How does a binder grip a helical surface where greasy side chains lie among charged ones? Burying the hydrophobic groups pays, but any charge buried with them loses its water and needs a partner. That was the problem posed by an ArsR family transcriptional regulator from Actinomycetes.

The target sequence, possibly one domain of the protein, was: MSADAVFAALGDPTRRHIVETLAAAPATATVLSKDLPMSRQAVAKHLAMLSAAELVSAERRGRETLYTLRLEPLREVTRWVETVGDEWADRLSRLERAIRD

The starting binder was this nanobody: QVQLVESGGGLVQAGGSLRLSCAASRSDVIYLYMGWYRQAPGKQRELVADIGLFGFTKYADSVKGRFTIARDNAKNTAYLQMNSLKPEDTAVYYCNALYYSGDKRSLWGQGTQVTVSS

Here is the predicted structure of the unmutated complex.
Amino acid sequence: MSADAVFAALGDPTRRHIVETLAAAPATATVLSKDLPMSRQAVAKHLAMLSAAELVSAERRGRETLYTLRLEPLREVTRWVETVGDEWADRLSRLERAIRD
Amino acid sequence: QVQLVESGGGLVQAGGSLRLSCAASRSDVIYLYMGWYRQAPGKQRELVADIGLFGFTKYADSVKGRFTIARDNAKNTAYLQMNSLKPEDTAVYYCNALYYSGDKRSLWGQGTQVTVSS
């Protein structure tokens, strides 16, 4: 897994919001869509993109799928943090805090 | 089992410097935060500094500008450079790490005495 794939996945503000929410607890697409101005289907598309970057894992729980944040790919970002611009520094700082809590 | 090995404490004159180290024993887990808390006799343990996964730092107001925290991810080690030490910095300094190995876990070191004489 490369840092490029992680940065591409996190370039979208909706996907950053989803990741920050999952940092607090695993969630279903239904739960995630409550805080987003989009359909459950649109949220599922973002989750598929995060899954392709290995940032989320999915577990079937009855009729719903539970998504869990995977932290392993975020390790790839650490080599690049000092070279990113201010906007990315803000984004990564917020994510780092969400992961802690 | 993760273990934290602390070093670098001791006795120093006011205005002097010390460098604390905290080395974590496992390389197969993710260290989300590493940092130091301190506790003086009769006082509550307080955050001194920590550094997150991406290298962002947080400092207590009382140490800003004097202390610098850094981490070396290759060695899973955090460093606290303490400059311009004051008698008020006298305390036991505890390394703390939050790590991930499927779930989040917190771990404390045994503590290192720092004594700043006037």
């Amino acid at each position: 897994m490369s840092a490029d794939a992680v940065f591409a996945a996190l370039g979208d503000p909706t996907r950053r919001h989803i990741v920050e929410t999952l940092a607090a607890a695993p969630a279903t697409a239904t739960v995630l869509s409550k805080d987003l101005p989009m359909s459950r289907q649109a949220v599922a598309k973002h989750l598929a993109m995060l899954s392709a970057a290995e940032l989320v894992s999915a577990e079937r729980r009855g009729r719903e799928t539970l998504y869990t944040l995977r932290l392993e790919p975020l390790r790839e970002v650490t080599r690049w943090v000092e070279t990113v611009g201010d906007e990315w520094a803000d984004r990564l700082s917020r994510l780092e805090r969400a992961i802690r809590d | 089992q993760v273990q934290l090995v602390e070093s670098g404490g001791g006795l120093v004159q006011a205005g002097g410097s010390l460098r604390l180290s905290c080395a974590a024993s496992r390389s197969d887990v993710i260290y989300l935060y590493m940092g130091w808390y301190r506790q003086a006799p009769g006082k509550q343990r307080e955050l001194v500094a920590d550094i997150g996964l991406f290298g962002f730092t947080k400092y207590a107001d009382s140490v800003k500008g004097r202390f610098t925290i850094a981490r070396d991810n290759a060695k899973n080690t955090a460093y606290l450079q303490m400059n311009s030490l004051k008698p008020e910095d006298t305390a036991v300094y505890y390394c703390n790490a939050l790590y991930y190995s499927g779930d989040k876990r917190s771990l404390w070191g045994q503590g290192t005495q720092v004594t700043v004489s006037s």

Every structure here was modelled, and every outcome rested on a computed score for the interface, with nothing measured. Numbering ran sequentially along each chain rather than by an antibody scheme. At the outset, the nanobody's Ile30 rested on target Arg75, and its Leu32 and Tyr100 on target Leu71. Each swap was made in the best nanobody so far, the incumbent.

The first variant changed Ser106 to Thr in CDR3, where the serine had no steady contact with the target. Predicted binding was much stronger, and this became the incumbent. The threonine made no lasting contact either, but the pose shifted: the binder's Phe56 gained a backbone hydrogen bond to target Glu96, and its Lys58 came near the like charge of target Arg100. The benefit was presumably indirect, perhaps from the branched side chain steadying the loop.

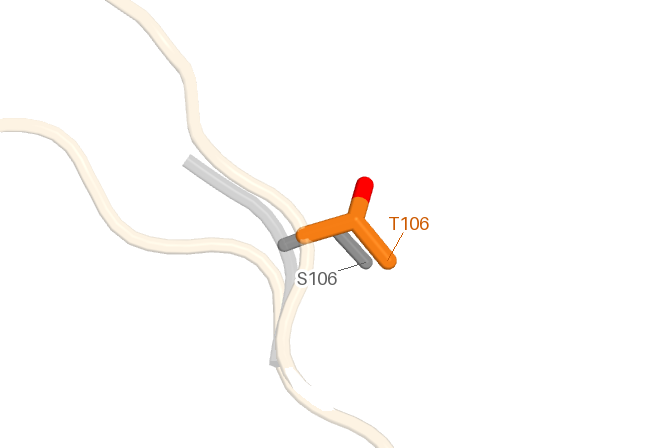
Ser106 to Thr, with the old side chain gray and the new one orange; target residues, blue in these close-ups, are too distant to appear. Here and below, any dashes link polar atoms that lie close in one sampled model; a bond that most other predictions lack is treated as absent in the text.

Next came Val29 to Ile in CDR1, at a residue that made a backbone hydrogen bond to target Arg75. This variant was far inferior by the score and was dropped. It had no reliable pose, and the contacts did not explain why one extra carbon should cost so much.

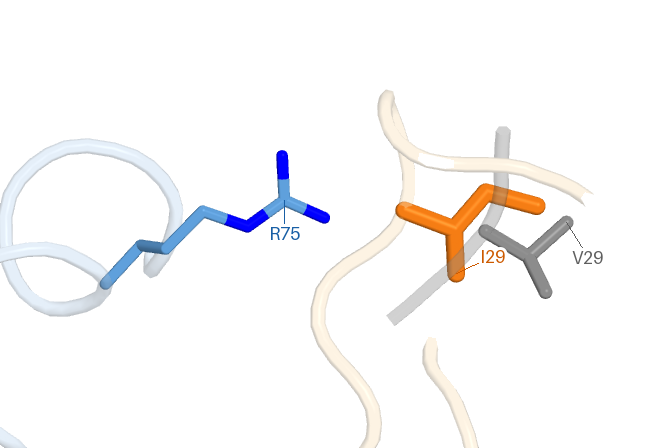
Val29 to Ile, beside target Arg75.

In CDR2, Gly55 to Arg put a long, positive side chain on a residue whose backbone hydrogen-bonded to target Glu96. The swap was predicted to stabilize the complex greatly, and it joined Thr106 in the incumbent. Arg55 kept the backbone bond and added a salt bridge to target Glu82, the likely source of the gain. Elsewhere, the binder's Tyr100 gained a hydrogen bond to the backbone of target Leu71, while its Ile30 left Arg75 and its Phe56 lost the bond to Glu96.

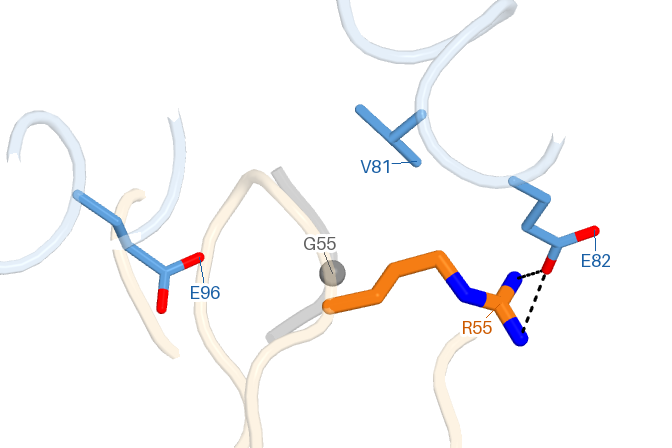
Gly55 to Arg, with target Val81, Glu82 and Glu96.

Next door, Phe56 to Arg replaced a ring that lay against target Ala89, Leu92, Ser93 and Glu96. Predicted binding was much weaker, so the phenylalanine stayed. Arg56 made a backbone hydrogen bond to Glu96 but sat close to target Arg97 and Arg100, and the binder's Leu32 lost touch with target Ile99. Lost packing and charge repulsion probably outweighed the contacts gained elsewhere.

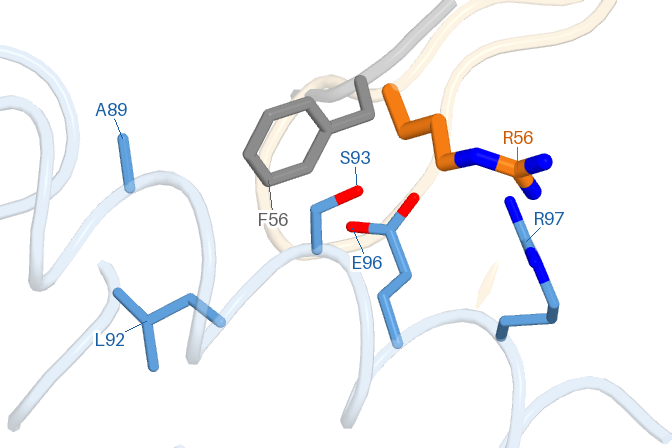
Phe56 to Arg, with target Ala89, Leu92, Ser93, Glu96 and Arg97.

Phe54 to Leu altered a CDR2 residue nestled among target Leu74, Val77, Thr78, Val81, Leu92, Leu95 and Glu96, with a backbone hydrogen bond to that glutamate. By the score, the variant fell far below the incumbent. No dependable pose emerged. Leucine is hydrophobic too, but it may have been too small, or the wrong shape, to fill this pocket.

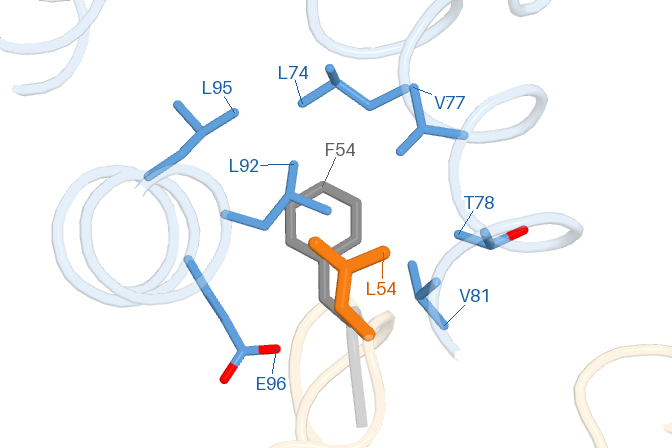
Phe54 to Leu, overlaid on the incumbent's pose with target Leu74, Val77, Thr78, Val81, Leu92, Leu95 and Glu96.

Phe54 to Trp offered the same hydrophobic pocket a larger ring system. This was predicted to destabilize the complex severely, again leaving the pose uncertain. Taken together, the smaller and larger replacements suggested a pocket closely matched to a phenyl ring, and Phe54 was kept.

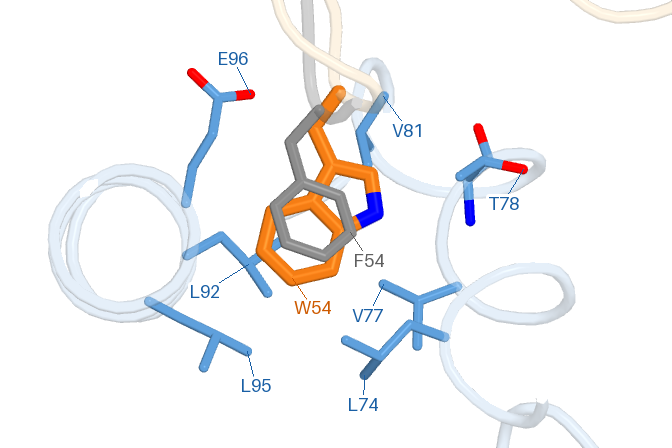
Phe54 to Trp, overlaid on the incumbent's pose with target Leu74, Val77, Thr78, Val81, Leu92, Leu95 and Glu96.

Back in CDR1, Ile30 to Thr changed a side chain that now leaned on target Glu72. The variant proved far inferior by the score and could not be placed with confidence. Threonine keeps the branching but is smaller and more polar, so the isoleucine's nonpolar bulk was plausibly what mattered.

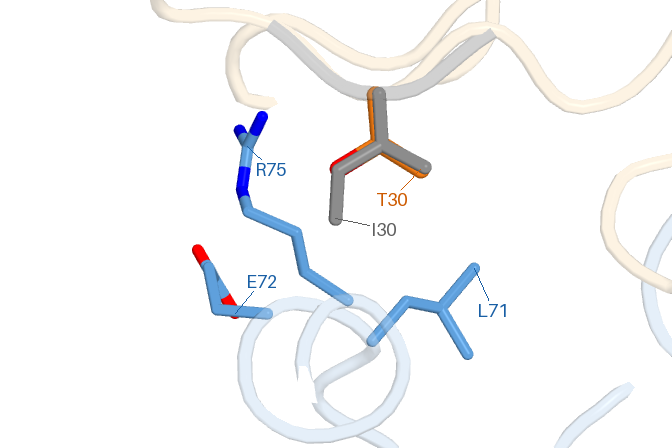
Ile30 to Thr, overlaid on the incumbent's pose with target Leu71, Glu72 and Arg75.

Lys104 to Ile, in CDR3, replaced a residue that hydrogen-bonded to the backbone of target Ile99 and Asp101, at the end of the chain. Predicted binding weakened sharply, and the lysine was retained. The variant's pose was uncertain, but an isoleucine side chain has neither the reach nor the amino group to serve backbone oxygens, which probably accounted for the loss.

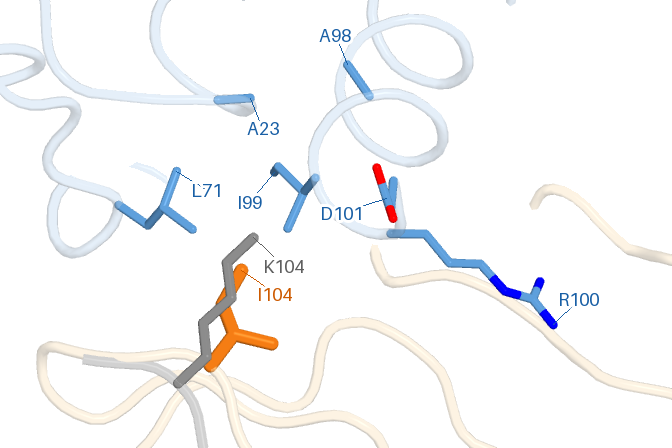
Lys104 to Ile, with target Ala23, Leu71, Ala98, Ile99, Arg100 and Asp101.

Ser27 to Tyr brought a large ring to a CDR1 position that only grazed target Arg75. The swap was predicted to destabilize the complex considerably and was set aside. The tyrosine found no steady partner, while the binder's Tyr100 lost its hydrogen bond to target Leu71 and its packing on Glu72. The added bulk may have disturbed the neighboring loops.

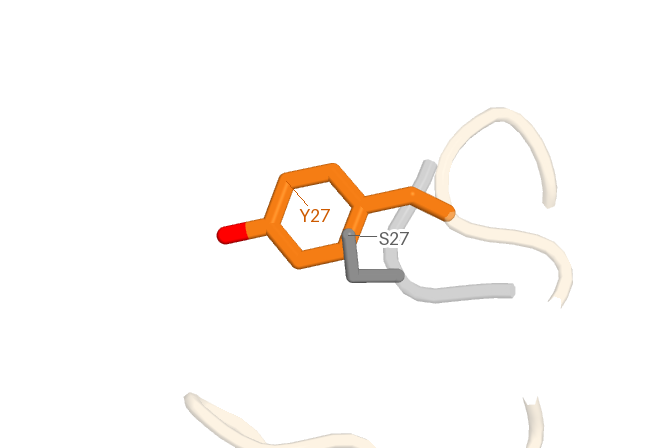
Ser27 to Tyr, with no target residue near enough to draw.

Arg55 to His revisited the residue that paired with target Glu82 and made a backbone bond to Glu96. The incumbent remained far superior by the score. His55 kept the backbone bond but not the salt bridge, as might be expected of a shorter, mostly neutral side chain. The binder's Val29 also lost its bond to target Arg75, and its Tyr100 lost the bond to Leu71 and the packing on Glu72.

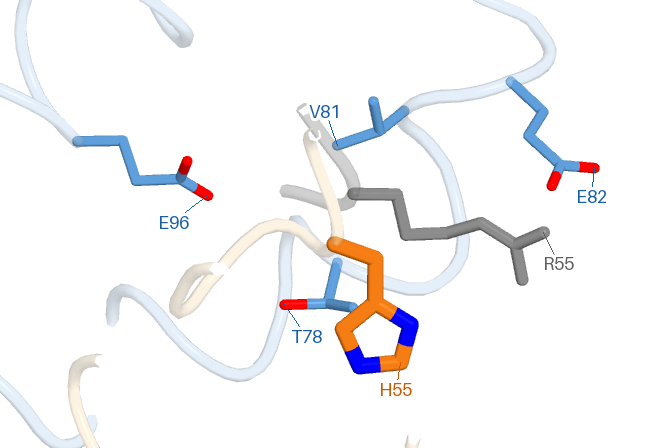
Arg55 to His, with target Thr78, Val81, Glu82 and Glu96.

Leu53 to Ile moved a branch point in a CDR2 residue that touched target Thr78 and made a backbone hydrogen bond to Glu96. Much weaker predicted binding ruled it out. The nanobody docked differently, with the backbone of Ile53 bonded to target Glu20. Branching next to the main chain may have disfavored the loop shape that presented its Phe54 to the pocket.

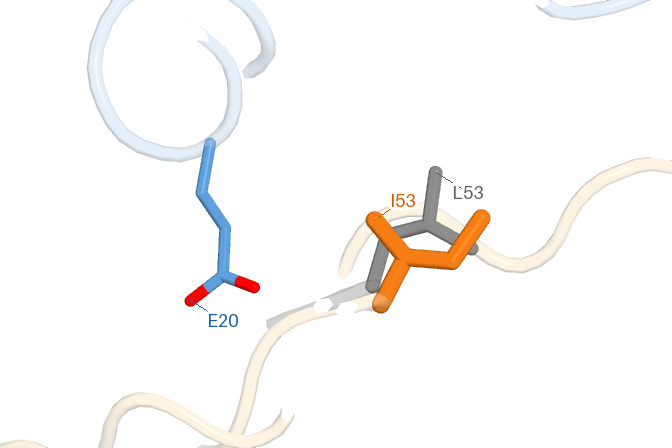
Leu53 to Ile beside target Glu20, with the earlier binder overlaid on the variant's pose.

Phe56 to Lys put a flexible, positive chain in place of the ring on target Ala89, Leu92, Ser93 and Glu96. The complex was predicted to be far less stable, and the swap was discarded. No trustworthy pose resulted. Like arginine, lysine presumably made a poor substitute for a flat nonpolar face, especially near the target's arginines.

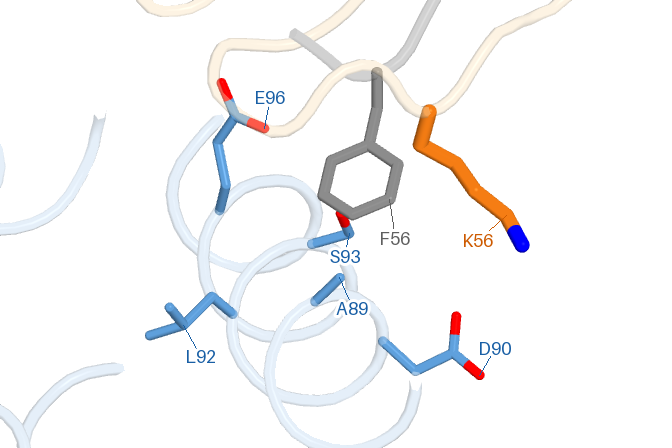
Phe56 to Lys, with target Ala89, Asp90, Leu92, Ser93 and Glu96.

Phe56 to His tried a smaller, polar ring on that same stretch of helix. It scored far below the incumbent. His56 lay on target Ser93, Glu96 and Arg97, with a backbone bond to Glu96, but no longer touched Ala89 or Leu92. Despite some new packing elsewhere, the binder's Phe54 lost contact with target Thr78 and Leu95. A ring alone was apparently not enough, and all the replacements at position 56 pointed to a need for hydrophobic surface.

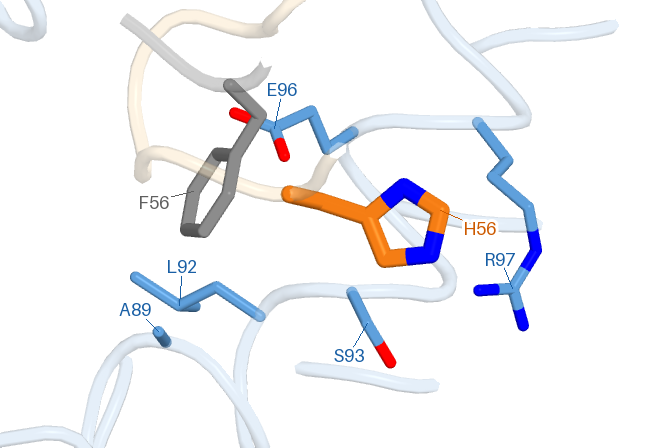
Phe56 to His, with target Ala89, Leu92, Ser93, Glu96 and Arg97.

In CDR3, Gly102 to Ser added a small side chain where the glycine just brushed target Arg70. Predicted binding was much weaker, and the glycine stayed. Ser102 had no steady contact, and the binder's Tyr100 came away from target Glu72. The loop may have needed a backbone conformation that glycine adopts more easily.

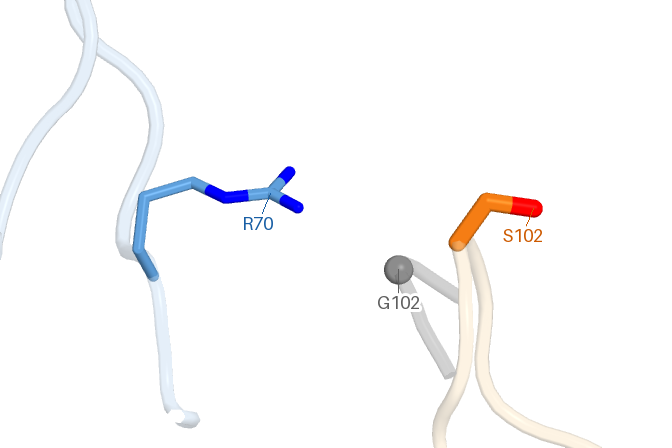
Gly102 to Ser, beside target Arg70.

Val29 to Asp placed a negative charge on the residue whose backbone bonded to target Arg75. The variant was markedly inferior by the score. No salt bridge formed, and Asp29 had no lasting contact at all. In a shifted pose, the binder's Asp28 and Ile30 engaged Arg75, but its Leu32 left target Ile99 and its Tyr100 lost the bond to Leu71. Since isoleucine had also fared badly, valine's particular size and shape may have helped to position CDR1.

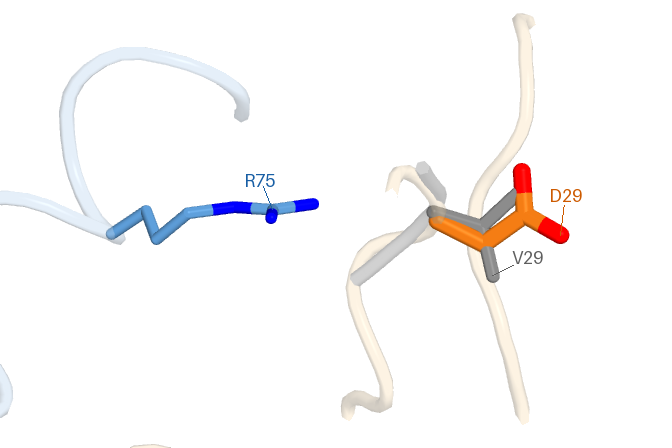
Val29 to Asp, beside target Arg75.

Tyr33 to Trp enlarged a CDR1 ring that rested against target Arg100. The swap was predicted to destabilize the complex strongly and was not kept. The nanobody took a different pose, with Trp33 lying on target Glu20 and hydrogen-bonding to its backbone. The larger ring may not have fitted beside the arginine.

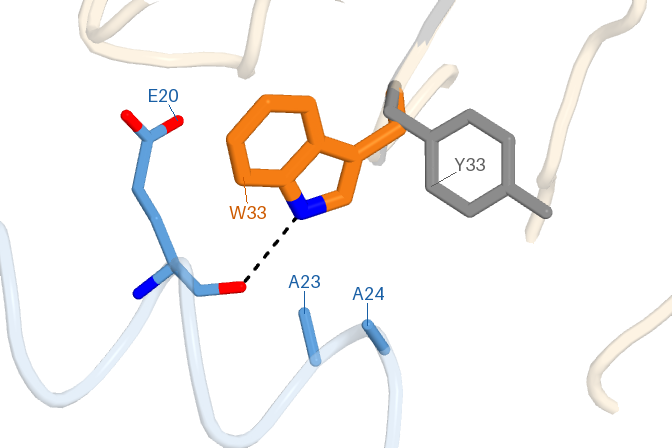
Tyr33 to Trp with target Glu20, Ala23 and Ala24, the earlier binder overlaid on the variant's pose.

Arg55 to Glu reversed the charge of the residue that bridged to target Glu82 and bonded through its backbone to Glu96. Predicted binding fell steeply. The nanobody settled in another pose, where Glu55 made only glancing contact with target Glu20. Repulsion from the glutamates at the original site was the likely cause, consistent with arginine outscoring both glycine and histidine.

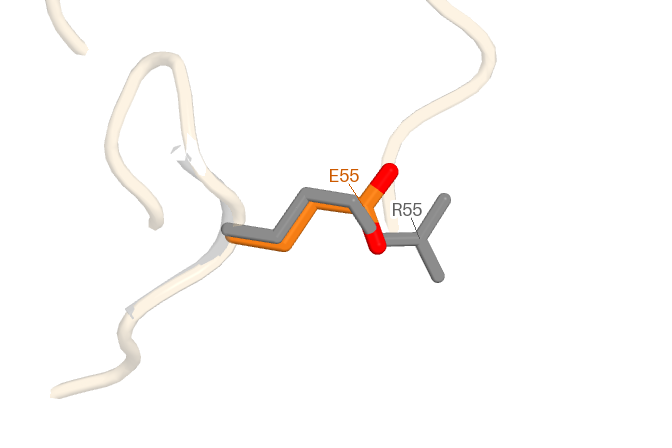
Arg55 to Glu, with the earlier binder overlaid on the variant's pose and no target residue near enough to draw.

Tyr33 to Gln exchanged the ring on target Arg100 for a flexible amide. The incumbent was far superior by the score. The pose again changed, leaving Gln33 only just in reach of target Glu20. Alongside the tryptophan result, this suggested that the arginine was best met by an aromatic ring of tyrosine's size.

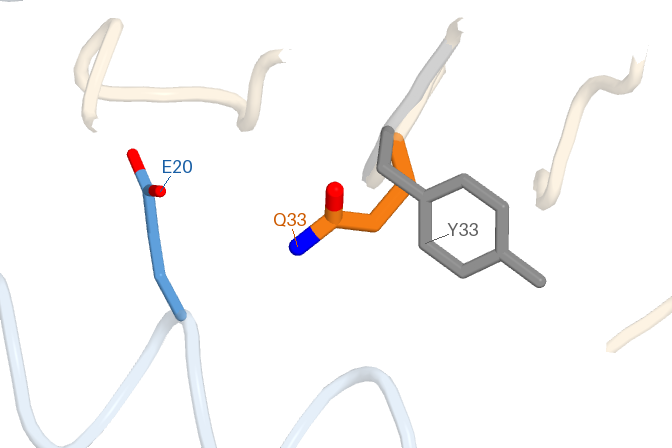
Tyr33 to Gln beside target Glu20, with the earlier binder overlaid on the variant's pose.

The best design overall therefore carried Ser106 to Thr and Gly55 to Arg. It was far superior to the start by the score, and its interface was modelled with confidence.

Its sequence was: QVQLVESGGGLVQAGGSLRLSCAASRSDVIYLYMGWYRQAPGKQRELVADIGLFRFTKYADSVKGRFTIARDNAKNTAYLQMNSLKPEDTAVYYCNALYYSGDKRTLWGQGTQVTVSS

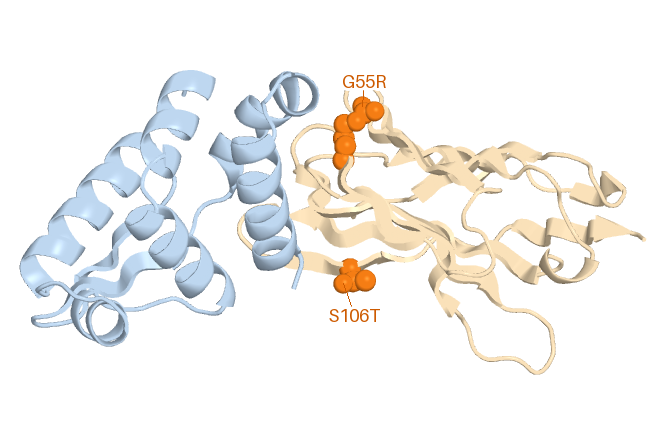
The whole final complex, with the target pale blue, the binder pale orange, and the changed side chains, Arg55 and Thr106, as orange spheres.

So what did this target want? The predictions favored a hydrophobic center supplied by CDR2: Phe54 in the pocket lined by target Leu74, Val77, Thr78, Val81, Leu92 and Leu95, with the binder's Leu53 on Thr78 and its Phe56 across Ala89, Leu92 and Ser93. They favored a long, positive side chain at binder position 55 to reach target Glu82, while the backbone of binder residues 53 to 55 bonded to target Glu96.

Around that center, the predictions favored the binder's Tyr33 against target Arg100, its Lys104 at the target's terminal backbone, and its Val29 and Ile30 by target Arg75 and Glu72. Binder Gly102 and Thr106 were preferred despite little or no contact. The binder's Asp50 and Leu98 also met target Arg100, its Leu32 touched Leu71 and Ile99, and its Tyr100 held Leu71 and Glu72, though none of these was varied.

What the predictions disfavored in the binder was resizing the rings at 33 or 54, polar or positive groups at 56, negative charge at 29 or 55, and bulk at 27. Even swaps as mild as Val29 to Ile and Leu53 to Ile were predicted to be costly, so matching a side chain's shape appeared to matter as much as matching its chemistry.